# Mutating a nanobody against a Geodermatophilaceae acetyltransferase

The target is an acetyltransferase from Geodermatophilaceae. The site is a patch of β-strands with adjoining loops and a helical residue.

Target sequence: MEITVVDVPERGRFEIRDGERVVGLASYHVHEGVMTLPHTEIDPTMGGRGLGTQLVATVLTAARERGLHVLPYCSFIRKYLVDHPEQLDLVADADRPTFGLAPAHS

Starting nanobody: QVQLVESGGGLVQAGGSLRLSCAVSGRTSSVNSMGWFRQAPGKEREFVAGILWRLELTYVADSAKGRFTISRDNAKNSVYLQMDSLKPEDTALYYCAAGSRDTISGYLKEDFYAYWGQGTQVTVSS

Co-folded model of the target and the binder:
């Protein structure tokens, strides 16, 4: 089992792969400094191996490296952000209420 | 209602090539995925290759990796299996299958697909 995460910009998604087989993906599009994240999917037969966490961590790292804010419409990514509050600065303060995320300053 | 008609099977020498076609008719708008399966005598039917429409994703089983390619022609409502470097162990009845789901999981399994063709025989002689 050789797990890799690959950015596939021509299809607007990151893929997590087991060898050559795509076993998960996170779709995105980028517009004016914002990465919209509408859909994440993981092969459920690969569950319990942290693949979703690995995929999302890579996506959010890429968004940060590219200077992008994120719009996490995908519930899996929102859960990840709840569990990793140090990453919440990727979501603009004004957008956090839309996604049920903790405000930047309380 | 969806109908699938396979063609392109036949007898070929080891090392040769065949191209299987699967023509889709009927409610073609309800088809969002297709797969090729095969069954050798005395064996269970096994996944060969799959293609997902919305995800634009193809996968070929390890036993055929590097030798078989699945492709799609939207204009003709057809899916193809290009089979190169054929071996005697590729001898089987090849089935085309179609389904309405387009998800990353499950498409390797027969129960993912609601519609099936009658099969086309591929025989590879040594």
């Amino acid at each position: 089992m050789e797990i890799t995460v690959v950015d596939v910009p021509e299809r607007g998604r990151f893929e997590i792969r087991d060898g050559e087989r795509v076993v998960g993906l996170a779709s995105y599009h980028v517009h004016e400094g914002v990465m919209t994240l509408p859909h994440t999917e993981i092969d459920p037969t690969m569950g319990g191996r942290g693949l979703g966490t690995q995929l999302v961590a890579t996506v959010l790292t890429a968004a940060r490296e590219r200077g992008l804010h994120v719009l996490p419409y995908c519930s899996f990514i929102r859960k990840y952000l709840v569990d990793h509050p140090e990453q919440l600065d990727l979501v603009a303060d004004a957008d956090r209420p839309t996604f049920g995320l903790a405000p930047a300053h309380s | 209602q969806v109908q699938l008609v396979e063609s392109g099977g036949g007898l070929v020498q080891a090392g040769g090539s065949l191209r299987l076609s699967c023509a889709v008719s009927g409610r073609t708008s309800s088809v969002n995925s297709m797969g090729w399966f095969r069954q050798a005598p005395g064996k269970e039917r096994e996944f060969v290759a799959g293609i997902l429409w919305r995800l634009e994703l193809t996968y070929v089983a390890d036993s055929a990796k590097g030798r078989f390619t699945i492709s799609r022609d939207n204009a003709k409502n057809s899916v193809y299996l290009q089979m190169d470097s054929l071996k005697p162990e590729d001898t089987a009845l090849y089935y085309c299958a179609a389904g309405s789901r387009d998800t990353i999981s499950g498409y390797l399994k027969e129960d993912f697909y609601a519609y099936w063709g009658q099969g086309t025989q591929v025989t590879v002689s040594s």

Numbering is sequential along each chain. Structures and binding effects are model predictions, and experiments might disagree.

Initially, the binder's CDR2 meets target R11, R13, R21, V22 and L25, while CDR3 lies against target V22–G24, E41, D43 and P44. Framework K65 forms a salt bridge with target E20. Mutations are always in the binder, and each candidate is compared with the baseline, the best design so far.

## 1. Y59->G

The predicted effect of Y59->G on binding is detrimental. In CDR2, Y59 packs against target R21, and the glycine variant cannot be placed reliably. The ring probably supplies a useful surface for the long arginine side chain.

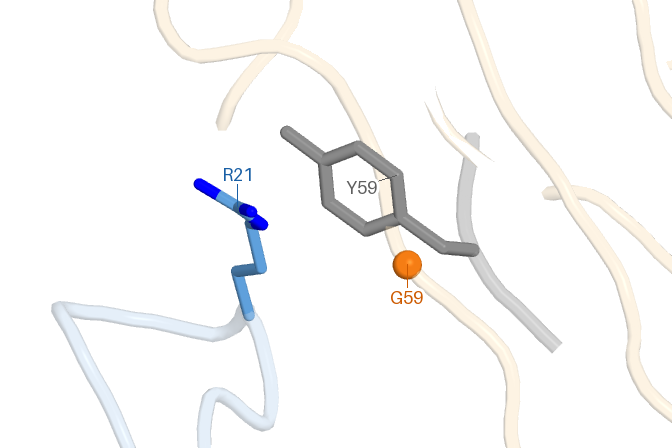
Y59->G beside target R21, with the old side chain gray, the new orange and target residues blue. The close-ups each come from a single predicted structure, whose polar contacts are dashed; some don't hold up in repeat predictions, and the text doesn't count them.

## 2. E56->A/S105->G

Applied to the baseline, E56->A/S105->G is predicted to disfavor binding. Alanine cannot keep E56's salt bridge to target R11, and glycine removes the CDR3 side chain beside target D43 and P44. Either loss could explain the uncertain pose.

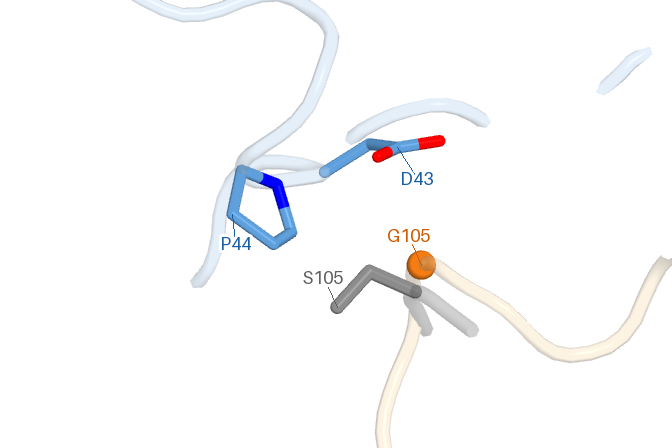
S105->G with target D43 and P44.

## 3. R54->S/L108->F

For the R54->S/L108->F variant, predicted binding deteriorates. R54 only grazes target E41, as L108 does target R21. Such marginal contacts do not explain why the variant lacks a dependable pose.

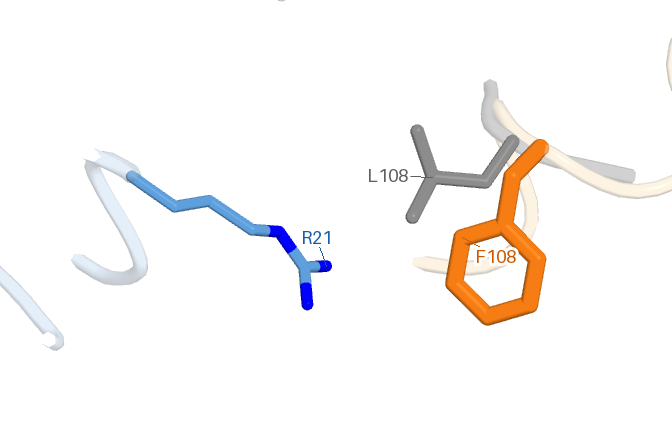
L108->F overlaid on the baseline pose, near target R21.

## 4. L55->I/Y59->E

The modelled effect of L55->I/Y59->E is unfavorable. L55 packs against target L25 and makes a backbone hydrogen bond to target R13. Isoleucine's branching may disturb that fit, while glutamate removes the ring beside target R21. No clear binding mode emerges.

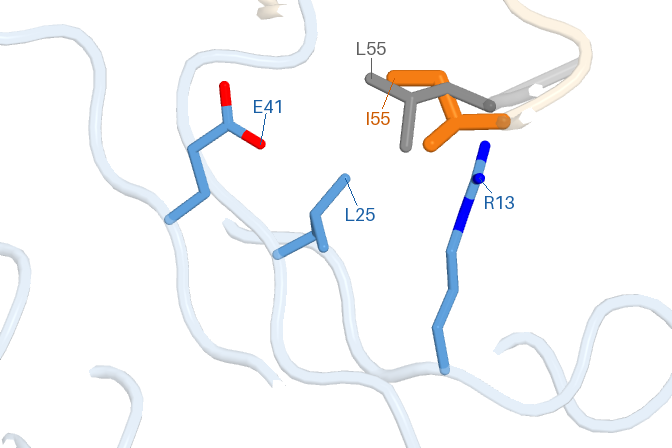
L55->I with target R13, L25 and E41.

## 5. R54->K/L57->I

R54->K/L57->I is predicted to favor binding and becomes the baseline. K54 gives up the faint contact with target E41. I57 retains leucine's packing on target V22 and adds target R13, suggesting that its shape suits this strand surface. Binder E56 also gains packing on target R11, and binder I104 on target I42. Neither mutation is tested alone.

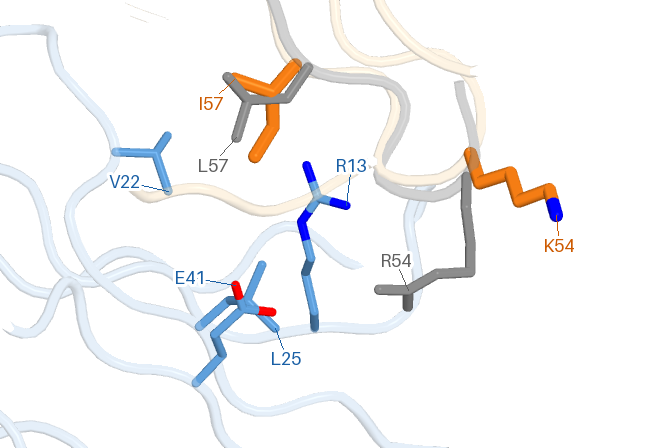
R54->K/L57->I with target R13, V22, L25 and E41.

## 6. S100->E/S105->K

For the S100->E/S105->K variant, predicted binding improves, and both mutations are kept. Position 100 has no lasting target contact before or after. S105 now touches only target P44, whereas K105 also packs against E41 and I42. Lysine's reach and positive charge plausibly suit this acidic stretch, although no salt bridge appears and E100 may contribute.

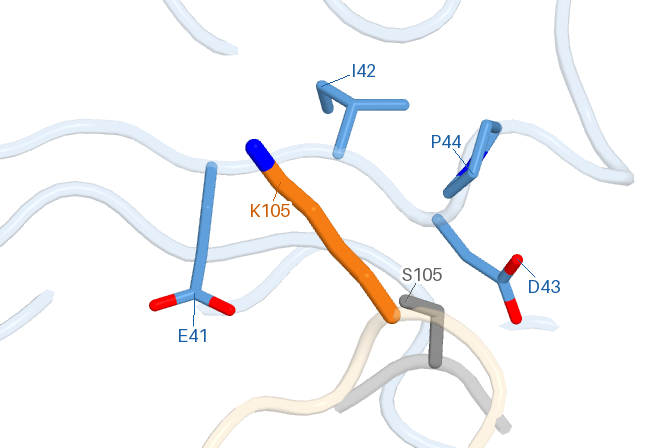
S105->K with target E41, I42, D43 and P44.

## 7. G106->L

The predicted effect of G106->L is strongly detrimental. G106 makes no persistent target contact, yet the variant's placement becomes uncertain. In this background, CDR3 may depend on glycine's flexibility or small size.

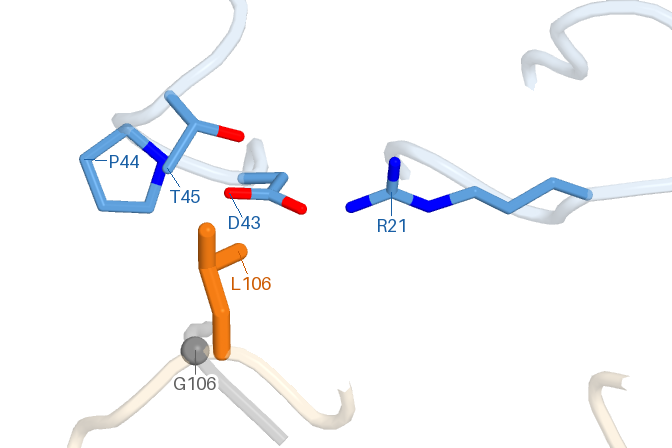
G106->L overlaid on the baseline pose, near target R21, D43, P44 and T45.

## 8. I104->V/L108->K

I104->V/L108->K is expected to disfavor binding heavily. I104 packs against target V23, G24 and E41–D43, with a backbone hydrogen bond to E41, and L108 now packs on target R21. Valine may underfill the site, while lysine brings like charges together. No reliable pose remains.

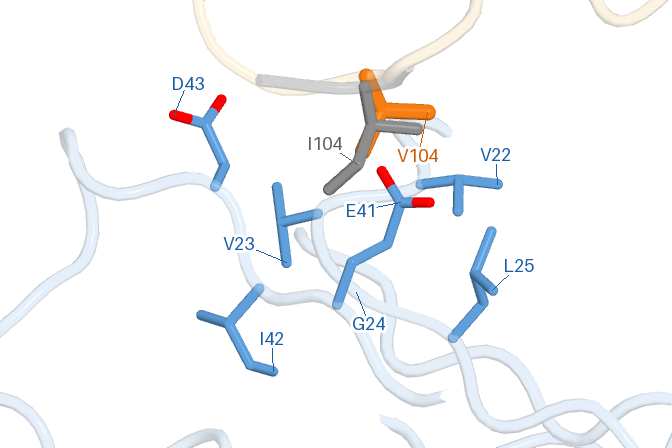
I104->V overlaid on the baseline pose, with target V22–L25 and E41–D43.

## 9. E56->R/I104->Y

For the E56->R/I104->Y variant, predicted binding deteriorates sharply. Arginine replaces the salt bridge to target R11 with likely repulsion, and tyrosine may crowd the space between target V23 and I42. Either could account for the unresolved pose.

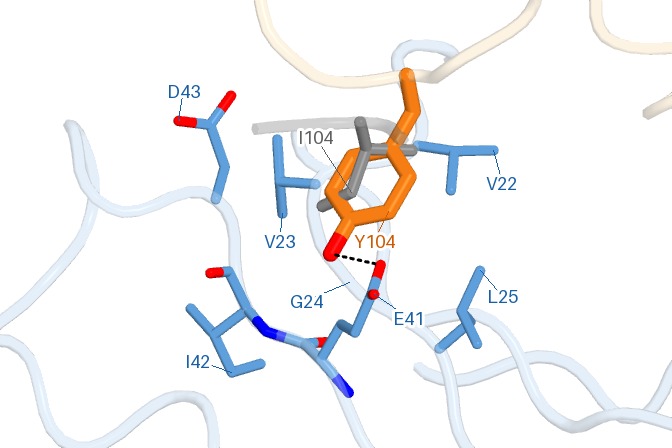
I104->Y with target V22–L25 and E41–D43.

## 10. I104->F

The computed effect of I104->F is strongly unfavorable. Phenylalanine remains hydrophobic, but the model no longer settles on a pose. This isolated mutation suggests that the surface around target V23, G24 and I42 selects for shape as well as nonpolar character.

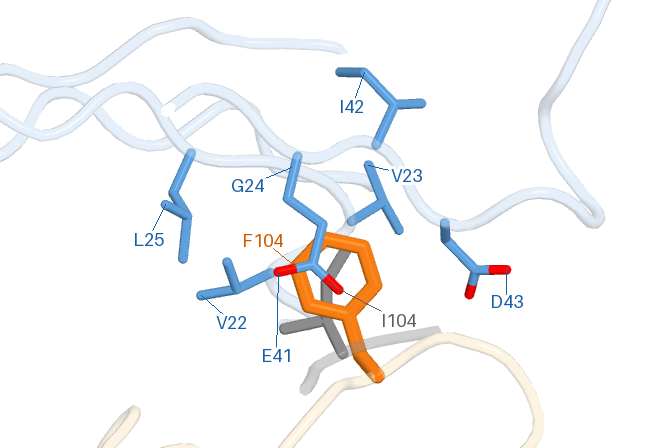
I104->F with target V22–L25 and E41–D43.

## 11. K105->S/A114->D

K105->S/A114->D is predicted to disfavor binding greatly. Serine removes the long side chain lying against target E41, I42 and P44. A114 has no regular target contact, but a new charge could alter CDR3 indirectly. The resulting complex is poorly defined.

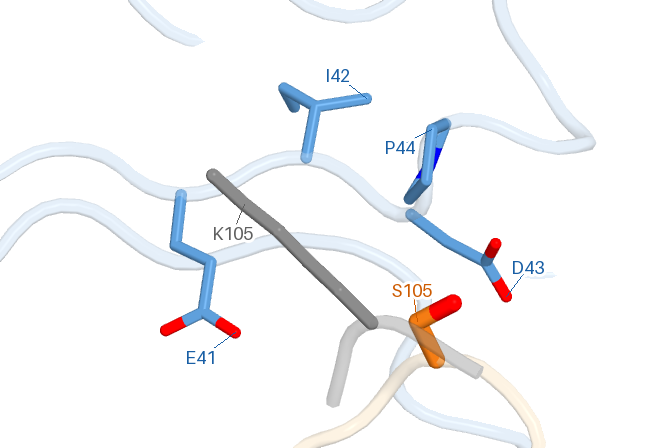
K105->S with target E41, I42, D43 and P44.

## 12. E56->N/G106->F

For the E56->N/G106->F variant, expected binding falls steeply. Neutral asparagine cannot form the salt bridge to target R11, and phenylalanine adds bulk where glycine had no stable contact. The pose is unreliable, and the two effects cannot be separated.

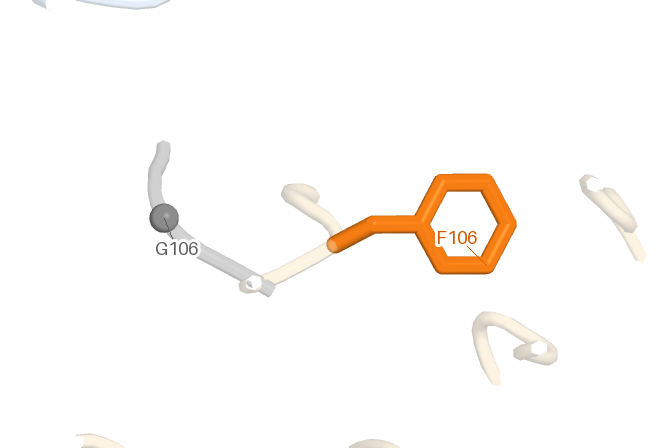
G106->F overlaid on the baseline pose, with no target residue close enough to draw.

## 13. I57->Q/G106->N

The predicted effect of I57->Q/G106->N is severely detrimental, leaving no trustworthy pose. Glutamine puts a polar group where isoleucine packs against target R13 and V22. Replacing G106 may again perturb the loop.

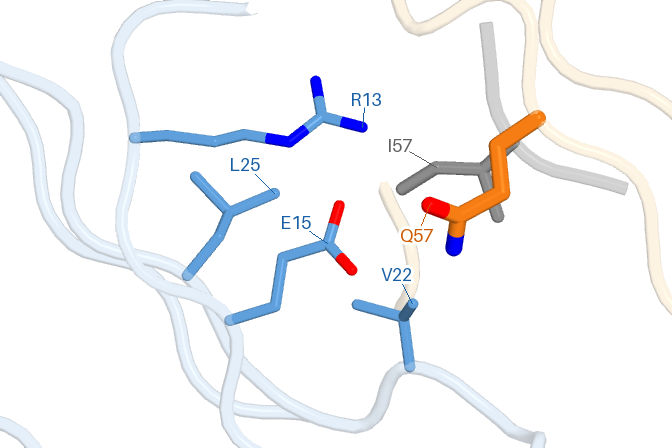
I57->Q overlaid on the baseline pose, near target R13, E15, V22 and L25.

## 14. L55->E/I104->V

L55->E/I104->V is modelled as strongly disfavoring binding. Glutamate places a charge against nonpolar target L25, and valine shortens the side chain beside target V23 and I42. Both may weaken packing, and the binder's position becomes uncertain.

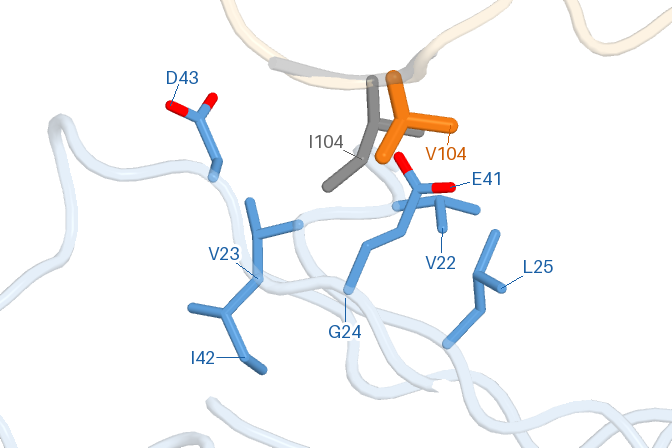
I104->V overlaid on the baseline pose, with target V22–L25 and E41–D43.

## 15. W53->F

For the W53->F variant, predicted binding improves, giving a new baseline. Neither ring holds a contact with the target, so the contacts do not explain the gain. An indirect effect on CDR2 or its neighbors is possible.

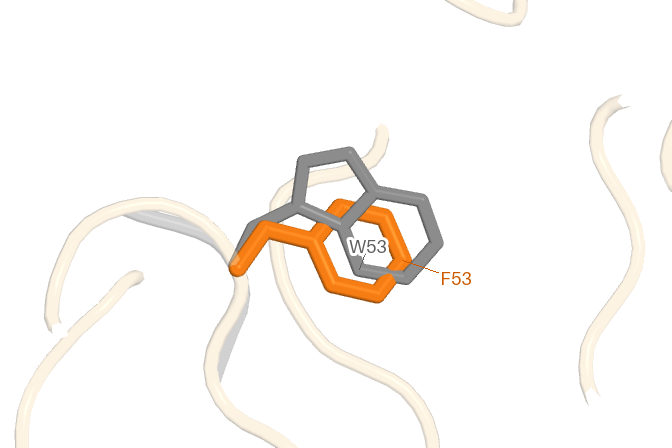
W53->F, with no target residue close enough to draw.

## 16. I57->N/I104->L

The predicted effect of I57->N/I104->L is highly detrimental, with no dependable pose. Asparagine is a polar replacement for the packing against target R13 and V22. Leucine preserves the volume of I104 but moves its branch point, which may spoil the fit near target V23 and I42.

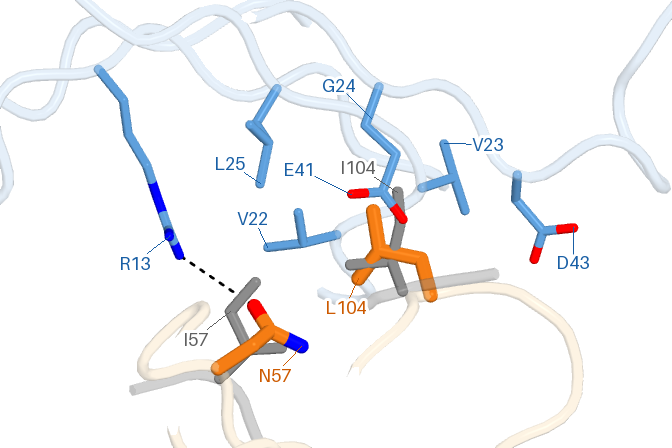
I57->N/I104->L with target R13, V22–L25, E41 and D43.

## 17. I57->L/K105->S

I57->L/K105->S, which restores two starting residues, is predicted to disfavor binding strongly. The binder still docks. L57 keeps target V22 but loses R13, and S105 keeps target P44 but loses E41. This supports the joint value of I57 and K105 without apportioning it.

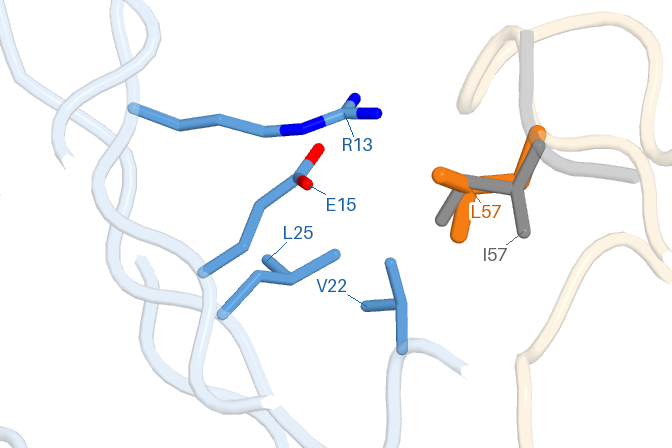
I57->L with target R13, E15, V22 and L25.

## 18. G106->L/Y107->W

For the G106->L/Y107->W variant, predicted binding improves, and both mutations are retained. Unlike glycine, L106 packs against target P44 and forms a backbone hydrogen bond to target D43. Position 107 makes no sustained target contact with either ring. Binder K105 regains target I42, while binder I104 loses target G24.

G106->L alone was strongly unfavorable in candidate 7. W107, the intervening W53->F or both may let the loop accommodate leucine.

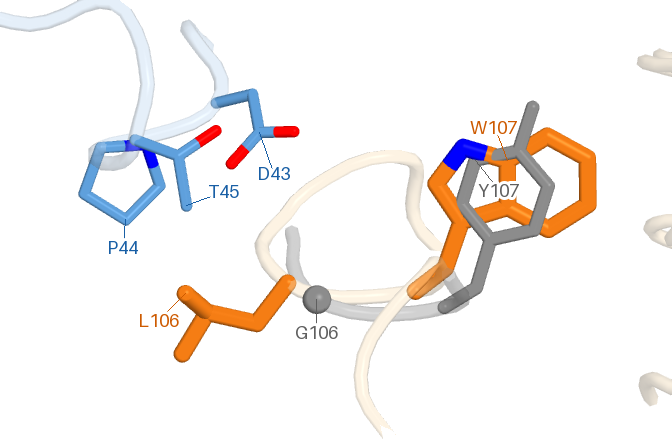
G106->L/Y107->W with target D43, P44 and T45.

## Best design and what the target favors

Candidate 18 is the best design, carrying W53->F/R54->K/L57->I/S100->E/S105->K/G106->L/Y107->W. Its predicted binding is far better than that of the start, and its interface is modelled with confidence.

Final sequence: QVQLVESGGGLVQAGGSLRLSCAVSGRTSSVNSMGWFRQAPGKEREFVAGILFKLEITYVADSAKGRFTISRDNAKNSVYLQMDSLKPEDTALYYCAAGERDTIKLWLKEDFYAYWGQGTQVTVSS

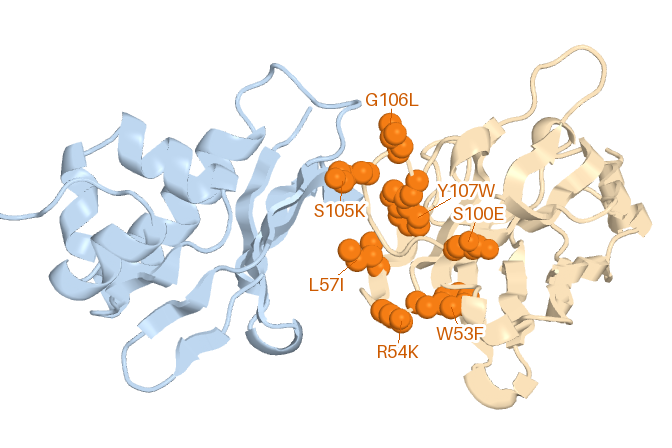
The final complex, with the target pale blue, the binder pale orange and mutated side chains as orange spheres.

In CDR2, the predictions favor leucine at 55 against target L25, an acid at 56 for target R11, isoleucine at 57 across target R13 and V22, and tyrosine at 59 against target R21. Framework K65 adds packing on target E20.

In CDR3, they favor isoleucine at 104, packed against target V23 and E41–D43. Both its backbone and binder T103 hydrogen-bond to target E41. Lysine at 105 suits target E41, I42 and P44, and leucine at 108 covers target R21. Leucine at 106 extends the interface to target D43 and P44, but is favored only alongside F53 and W107.

The predictions argue against replacing I104, removing the ring at 59 or the acid at 56, placing polar residues at 57, and shortening K105. Most of this evidence comes from paired mutations, with only I104->F and Y59->G isolating a position among these.